Nanobody substitutions against a bacterial methyltransferase small domain protein

The starting design was a 125-residue nanobody that sat against its target, a bacterial methyltransferase small domain protein, mainly through CDR3 and one face of its framework. All structures and binding outcomes described here were computed, and none was measured. Numbering runs sequentially along each chain and follows no antibody scheme.

Target: MTEQFAVWTENDAEQSARWGSTSNAPVPKRIVVADDTMKADDAYRLACEGTALLWRGDFQNARQLSKAVASRIDRKPRRASEDPAKAFHLHRQTQGRRAQILGMLLIPLDADLSIPLRRAPDAQVALTEAFGITGEPSVRSLRDILGAIGAHEWHRKGVFIEALDARVHPAFGVFSPVRGEYVDLVASAPLPSTESAFDIGTGTGVLAAVLAQRGVKAVTATDQDPGHCNALVATSRGLATAIR

Starting design: EVQLVESGGGLVQPGGSLTLSCAASGFTVSSYYNAWYRQAPGKKRELVAGIKKDGSTLYMDSVKGRFTISRDNAKNSVYLQMNSLRAEDTAVYYCATLLPASSPGGGFGNRKLLWGQGTLVTVSS

Folding the sequences together gives this model.
């Protein structure tokens, strides 16, 4: 684990805490303290400039601020392109920039990964499973924290996938395929062959399982994170209802 | 000086039970949040159970109903009762207490964990 530290000034004193990022984002070079008086326009401007906001206010207000900043990002005019390939590339660039800007809202964590903010959820179990424990205070983006909480709920409760008529229990760090339009597309798209297929970046293996239900005899699934894939191979005969 | 000392680890068969003890010195355990963590070889340390100052508890999902954290203020000790043990419970178990840092700065996100040395629990036939 590469150790980085967030550094900021508060009450005329230099402060620091361990920096954590699920996406391995570099520690923000500029960090300012913010609270419930922060206006969305100001937060948006600061985040676009690369200045992170270390939140001292109410946790639910941080969530609302993040949504308001997302609205500002999404209102920006963009050029439409009739070229599908160019439109795809522009979309990816926009999503990368969006993630960078929204990653600038930072949440403090005590050493036990509790969130010392008003109306913060009881997320210690979820955050410990997702991030691990070092025994030192840390700072993470709100996006990381919400992602960890969501992944914990999906792992514990599972997510019903209509195309599979089954529940899937995704592990933390796996991007959930519960964006139903992708699952529905794979469930209905014409197949050039049922002999074999590859599912690159499979996550929980849901898309591979859908292909197997459609009669693909062998599906090889891969993922960047070794913990996600574990060489999952789906066949047309059946599905696992839990992955880990 | 402050310290935590775990004891009670050992070898136990699947389905068995074990009680871990954590004796604290230099501070009063009931004044702080106390927890048990565990670390299996090659894995990250994970939270098992915690007990807050007001006595409320929390547990990781895989141990709920099998493990119980408790505190004995007269002995200044924290306990973990482990029942229905499984092979996946094999790990070094660490007692931890969340203590305030000495820094007067921001007043939040600066509390640190005091760790014990750990006690090994092996669940095996």
């Amino acid at each position: 684990m590469t150790e980085q530290f967030a550094v900021w000034t508060e009450n005329d004193a230099e402060q620091s805490a361990r920096w954590g990022s699920t996406s391995n984002a570099p520690v923000p070079k500029r960090i300012v303290v913010a609270d419930d008086t922060m206006k969305a326009d100001d937060a948006y401007r600061l985040a676009c400039e690369g200045t992170a906001l270390l939140w001292r206010g109410d946790f639910q207000n941080a969530r609302q601020l993040s949504k308001a900043v997302a609205s500002r990002i999404d209102r920006k005019p963009r050029r439409a392109s009739e070229d599908p390939a160019k439109a795809f590339h522009l979309h990816r660039q926009t999503q990368g920039r969006r993630a960078q800007i929204l990653g600038m809202l930072l949440i403090p964590l005590d050493a036990d990964l509790s969130i010392p903010l008003r109306r913060a959820p009881d997320a210690q179990v979820a955050l410990t499973e997702a991030f691990g424990i070092t025994g030192e205070p840390s700072v993470r983006s709100l996006r990381d924290i919400l992602g960890a909480i969501g992944a914990h709920e999906w792992h514990r409760k599972g997510v019903f996938i209509e195309a599979l008529d089954a529940r899937v229990h995704p592990a933390f760090g796996v991007f959930s395929p519960v964006r139903g339009e992708y699952v529905d597309l794979v469930a209905s798209a014409p197949l050039p062959s049922t002999e074999s297929a590859f599912d690159i970046g499979t996550g929980t293996g849901v898309l591979a399982a859908v292909l197997a239900q459609r009669g693909v005899k062998a599906v090889t699934a891969t993922d960047q994170d070794p913990g996600h894939c574990n060489a999952l191979v789906a066949t047309s005969r059946g599905l696992a209802t839990a992955i880990r | 000086e402050v310290q935590l000392v775990e004891s009670g680890g050992g070898l136990v068969q699947p389905g068995g039970s074990l009680t871990l003890s954590c004796a604290a010195s230099g501070f009063t355990v009931s004044s702080y949040y106390n927890a048990w963590y565990r670390q299996a070889p090659g894995k990250k340390r994970e939270l098992v159970a915690g007990i807050k100052k007001d006595g409320s508890t929390l547990y990781m999902d895989s141990v709920k109903g099998r493990f119980t954290i408790s505190r004995d203020n007269a002995k200044n000790s924290v306990y973990l009762q482990m029942n229905s043990l499984r092979a996946e419970d094999t790990a070094v178990y660490y007692c931890a207490t969340l203590l305030p840092a000495s820094s007067p700065g921001g007043g939040f996100g600066n509390r640190k964990l005091l760790w014990g040395q750990g006690t090994l629990v092996t669940v095996s036939s």

In CDR3, binder F108 lay against target R56, P108 and P116, while binder G109, N110 and R111 offered backbone hydrogen bonds to target D110. Binder R111 and K112 formed salt bridges with target D110 and E136, respectively. Binder L98 touched target D112, and binder L113 sat between the target loops carrying D112 and I133.

Framework residues Y37, R45 and W115 gathered around target I133. Binder L47 rested on the target helix bearing Q124, V125 and T128, and binder D61 paired with target R156. From the other CDRs, Y33 reached target D112 and Q124, and K52 paired with target D122.

1. Adding L113Y to the binder was predicted to make binding far weaker. The leucine had fitted among target A111, D112, I133 and G135, with a backbone hydrogen bond to G135. With tyrosine, the binder could not be placed reliably, which suggested too little room for a large ring. The starting design remained the working design.

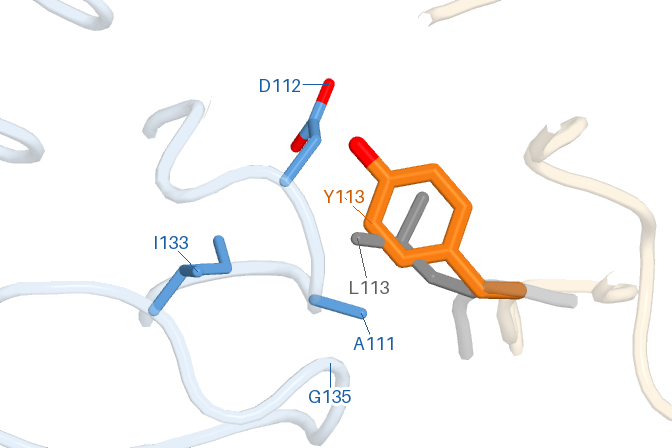
Binder L113Y, with the old side chain in gray, the new one in orange, and target A111, D112, I133 and G135 in blue. Throughout, dashed lines are the polar contacts of just the one model drawn; the text goes by what most predictions agree on, which may be fewer bonds.

2. K112G pushed predicted binding sharply downward and was dropped. The lysine had lain along target E136 and P137, pairing with the acid, whereas the glycine candidate found no dependable placement. Removing the side chain may have left this stretch of CDR3 too flexible.

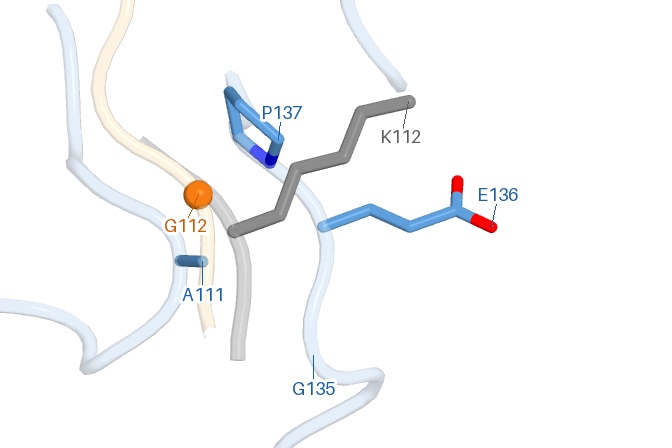
Binder K112G beside target A111, G135, E136 and P137.

3. The modelled outcome for K112Y, compared with the working design, was a gain. Tyrosine gave up the salt bridge to target E136 and only brushed target A111 and G135. The charge pair therefore seemed dispensable, although such light contacts did not explain the improvement. K112Y entered the working design.

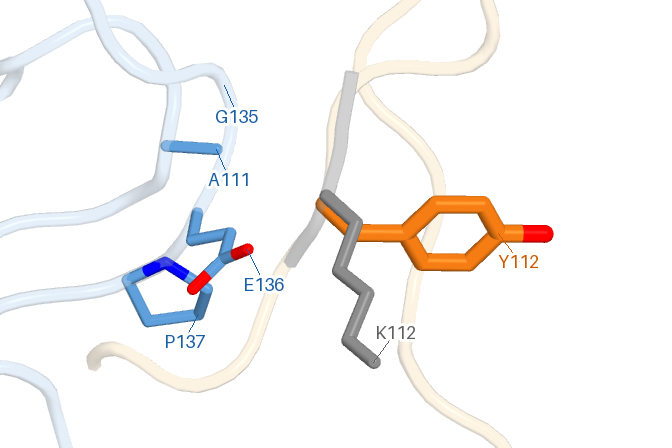
Binder K112Y beside target A111, G135, E136 and P137.

4. With R111D, the binder was expected to bind far less tightly. Arginine had rested against target D110 and shared a backbone hydrogen bond with target A111. The candidate adopted a different pose, in which aspartate merely grazed target E129. Repulsion from the acidic target loop carrying D110 and D112 was a plausible cause, and arginine stayed.

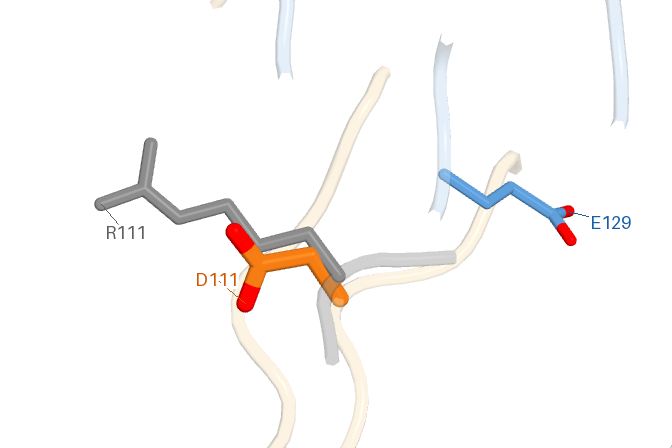
Binder R111D near target E129, with the old binder laid onto the new pose.

5. Adding P104T+R111Y was predicted to weaken binding greatly. Binder P104 had made no lasting contact, while R111 had engaged target D110 and A111. No convincing complex emerged, and neither substitution was kept. Losing the arginine was the likelier cause, but the two effects could not be separated.

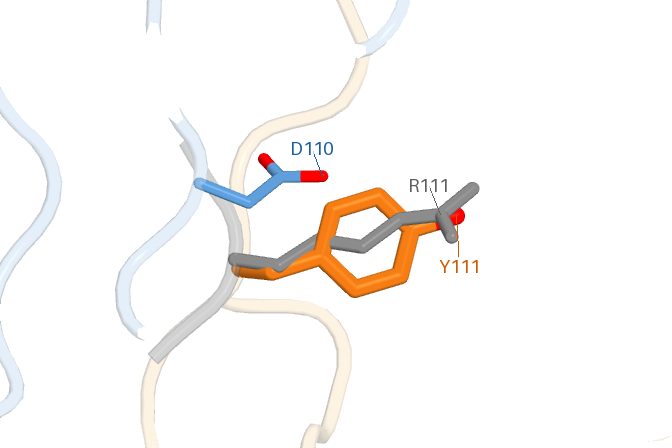
Binder R111Y near target D110, with the candidate laid onto the earlier pose.

6. G106F+Y112P drove computed binding steeply downward and was discarded. The old contacts had been light: binder G106 with target Q15, and binder Y112 with target A111 and G135. The candidate had no reliable pose. Removing a glycine and introducing a proline both restrict a backbone, so either could have distorted CDR3.

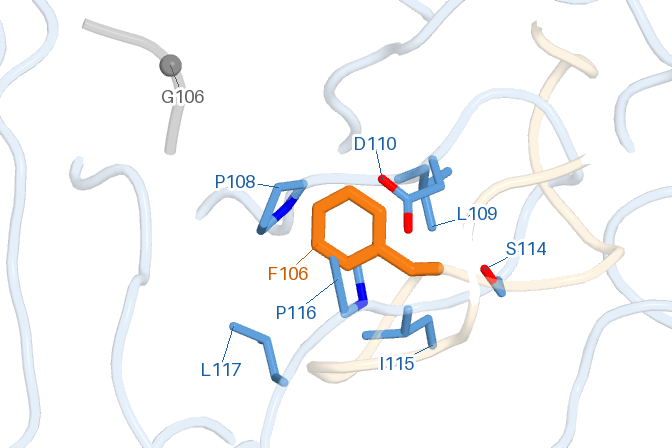
Binder G106F, laid onto the earlier pose, near target P108, L109, D110 and P116.

7. The predicted outcome for G105Y+L113S, against the working design, was a large loss. Binder G105 had made a backbone hydrogen bond to target Q15, and L113 had filled the space between two target loops. The candidate could not be positioned with confidence and was set aside. Serine may have left that space underfilled, though the tyrosine could also have contributed.

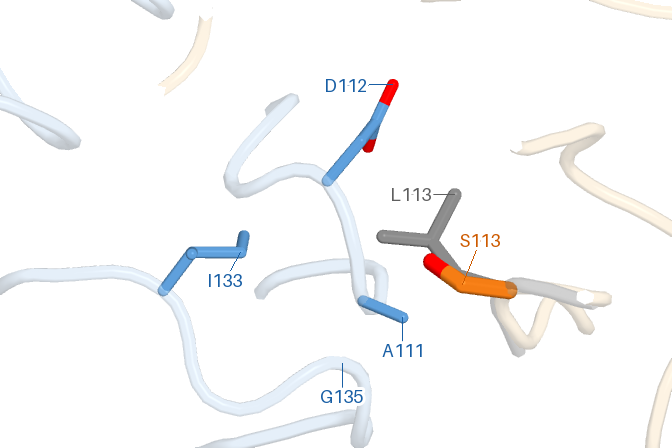
Binder L113S, laid onto the earlier pose, among target A111, D112, I133 and G135.

8. With Y112L, the binder was expected to hold on much less tightly. Tyrosine had only skimmed target A111 and G135, yet leucine left no trustworthy pose. The contacts did not explain why this position accepted lysine and tyrosine but rejected leucine. Tyrosine was retained.

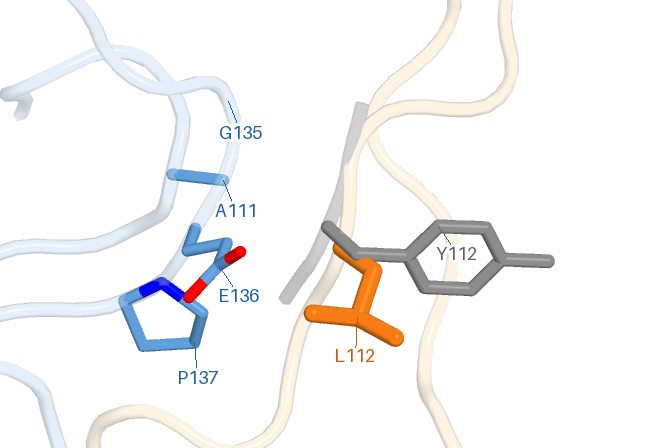
Binder Y112L beside target A111, G135, E136 and P137.

9. Adding L98F+G106P made modelled binding far weaker. Binder L98 had nestled against target D110 and D112, and G106 had lightly touched target Q15. The candidate lacked a dependable placement and was dropped. A ring may have crowded the target loop, or proline may have bent CDR3 unfavorably, but neither was tested alone.

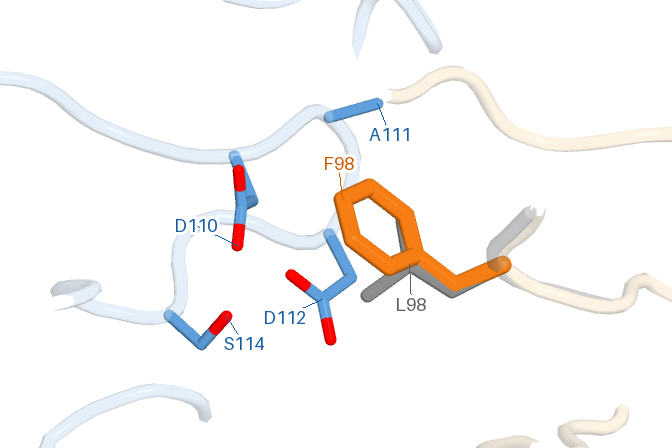
Binder L98F, laid onto the earlier pose, near target D110, A111, D112 and S114.

10. P104R pushed predicted binding upward. Where proline had made no lasting contact, arginine formed a salt bridge with target E136. Binder N110 also exchanged its backbone hydrogen bond to target D110 for a side-chain one and settled against target P137. A positive charge probably suited this acidic surface, and P104R joined K112Y in the working design.

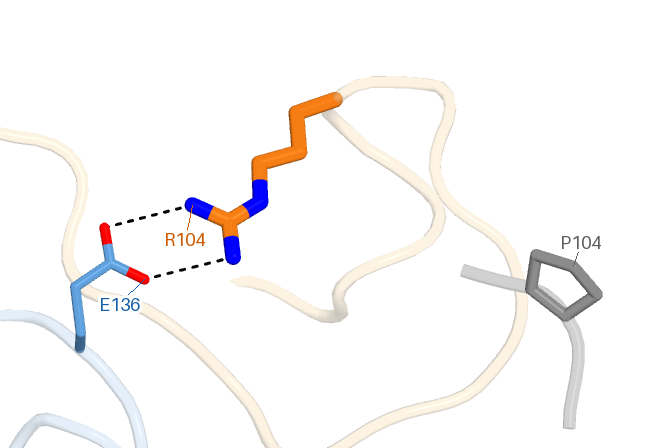
Binder P104R near target E136, with the old binder laid onto the new pose.

11. The computed outcome for L58N, relative to the working design, was a loss. This CDR2 leucine had brushed target Q124 and V125, and asparagine made a hydrogen bond to target D122. Binder Y33, L47 and F108 gained packing, but R104 lost its salt bridge, and L98 and N110 lost contacts with target D110. Those CDR3 losses may have outweighed the gains, and the working design was unchanged.

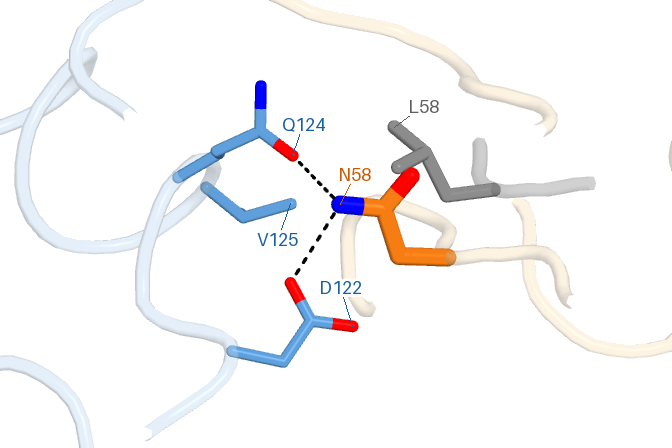
Binder L58N beside target D122, Q124 and V125.

12. With N110G, the binder was expected to bind about as tightly as before. Asparagine had hydrogen-bonded to target D110 and leaned on target P137, whereas glycine kept no consistent contact. The pose shifted, and binder W115 came away from target G135. The asparagine side chain apparently added little overall, but without a gain the substitution was not adopted.

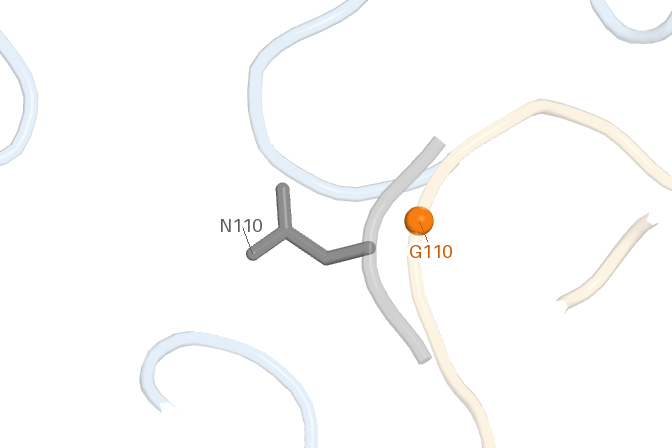
Binder N110G, with the old binder laid onto the new pose and no target residue close enough to draw.

13. Adding L98Y was predicted to make binding much weaker. Leucine had sat against target D110 and D112, and tyrosine yielded no credible pose. This suggested that the site had little room for an aromatic ring, consistent with the earlier pair containing L98F. Leucine stayed.

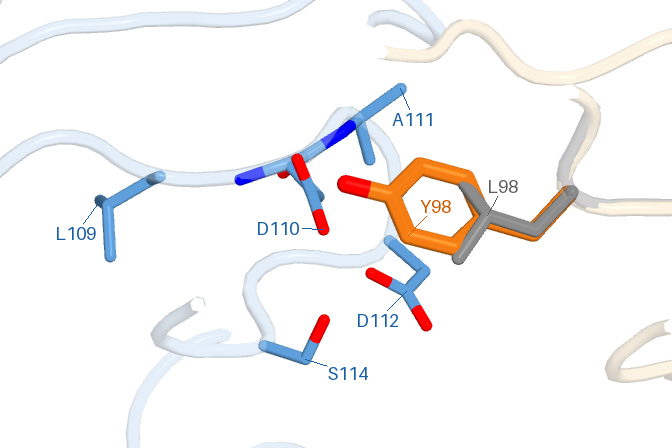
Binder L98Y, laid onto the earlier pose, near target L109, D110, A111, D112 and S114.

14. L113Y, now tried alongside K112Y and P104R, sent predicted binding far downward again. Leucine had still held target A111, D112, I133 and G135, and tyrosine again left the placement uncertain. The same result in two backgrounds pointed to a local size limit, and the substitution was rejected.

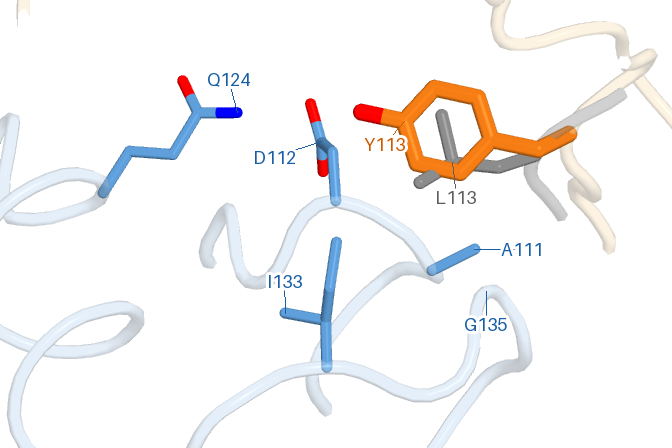
Binder L113Y among target A111, D112, Q124, I133 and G135.

15. The modelled outcome for Y33W+L58V, against the working design, was a heavy loss. Tryptophan lay against target D112 and Q124 without tyrosine's hydrogen bond to Q124, and valine lost leucine's faint contact with the target helix. The binder shifted, breaking its R104 salt bridge and the contacts of its L98 and N110 with target D110. The larger ring may have displaced it, though valine could share the blame. Neither was kept.

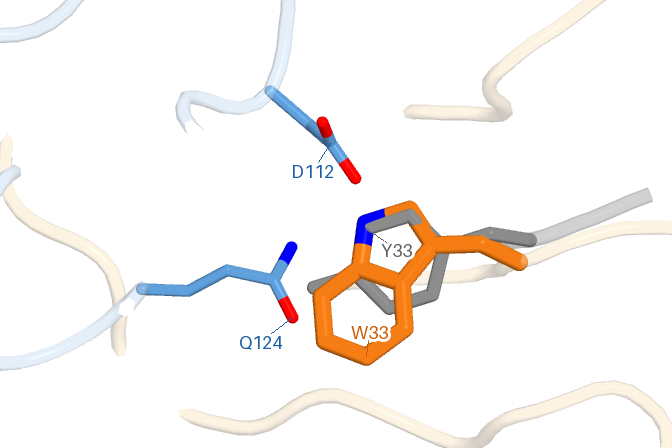
Binder Y33W beside target D112 and Q124.

16. With R111Q, the binder was expected to bind less tightly. Arginine had held target D110 by a salt bridge, packing and a backbone hydrogen bond, and had bonded to the backbone of target A111. Glutamine only grazed those residues and target P137. In the shifted pose, binder L47 and F108 gained packing while L98 and N110 lost contacts. Neutral glutamine cost less than aspartate had, consistent with a preference for positive charge, and arginine stayed.

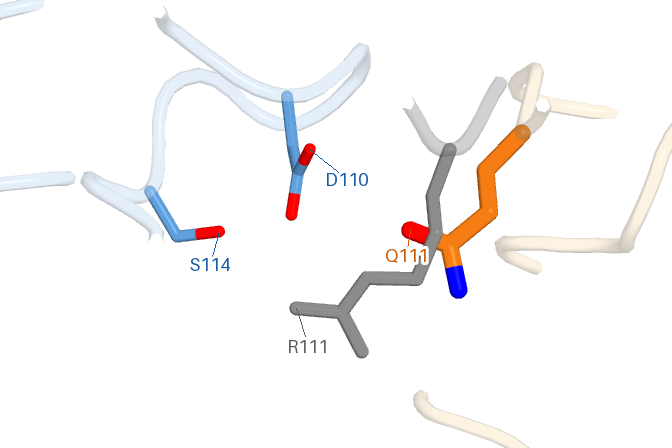
Binder R111Q near target D110 and S114.

17. Adding Y33S+L58N was predicted to make binding tighter, and both were kept. Serine gave up tyrosine's hydrogen bond to target Q124 and scarcely reached target D112. Asparagine, replacing a lightly engaged leucine, hydrogen-bonded to target D122 and Q124 and pressed against D122 and V125. As the pose shifted, binder L47 gained target T128, while binder R104 lost its salt bridge and N110 lost its contacts with target D110 and P137. Since L58N alone had been a loss, the smaller residue at 33 probably let asparagine settle closer to the helix. Y33S was never tried alone.

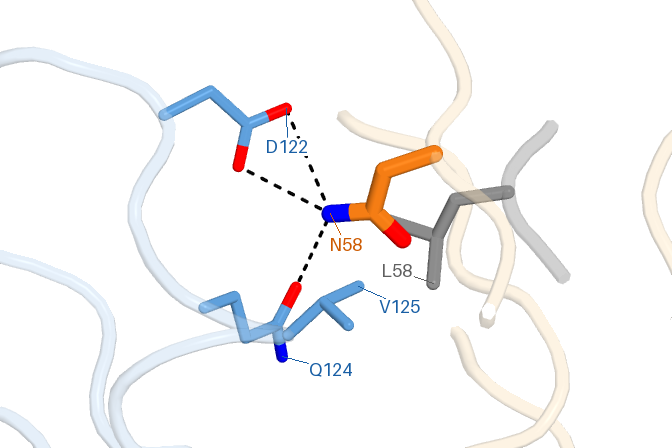
Binder L58N beside target D122, Q124 and V125.

The best design overall carried Y33S+L58N+P104R+K112Y. It was predicted to bind far better than the starting design, with a confidently modelled interface.

Final design: EVQLVESGGGLVQPGGSLTLSCAASGFTVSSYSNAWYRQAPGKKRELVAGIKKDGSTNYMDSVKGRFTISRDNAKNSVYLQMNSLRAEDTAVYYCATLLPASSRGGGFGNRYLLWGQGTLVTVSS

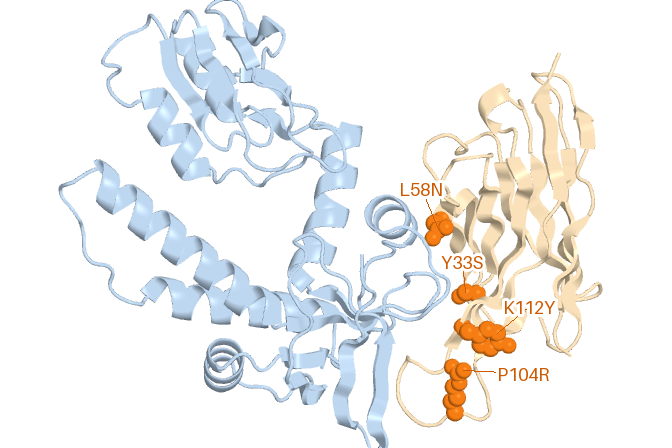
The final complex, with the target in pale blue, the binder in pale orange, and side chains that differ from the start as orange spheres.

The predictions favored a binder with medium-sized aliphatic side chains against the target's loops and a positive charge beside their acids. Binder L98 and L113 covered target D110 to D112, I133 and G135, and binder R111 paired with target D110. Binder F108 lay in a broad patch including target W8, P108 and V139. Framework Y37, R45 and W115 surrounded target I133, with binder L47 on the helix and D61 at target R156. F108 and these framework positions were never varied.

The predictions also favored asparagine at binder position 58 when accompanied by serine at 33, along with arginine at 104 and tyrosine at 112, although those last two made no firm contact in the final complex. They disfavored aromatic rings at binder positions 98 and 113, acidic or neutral replacements at 111, and glycine or leucine at 112.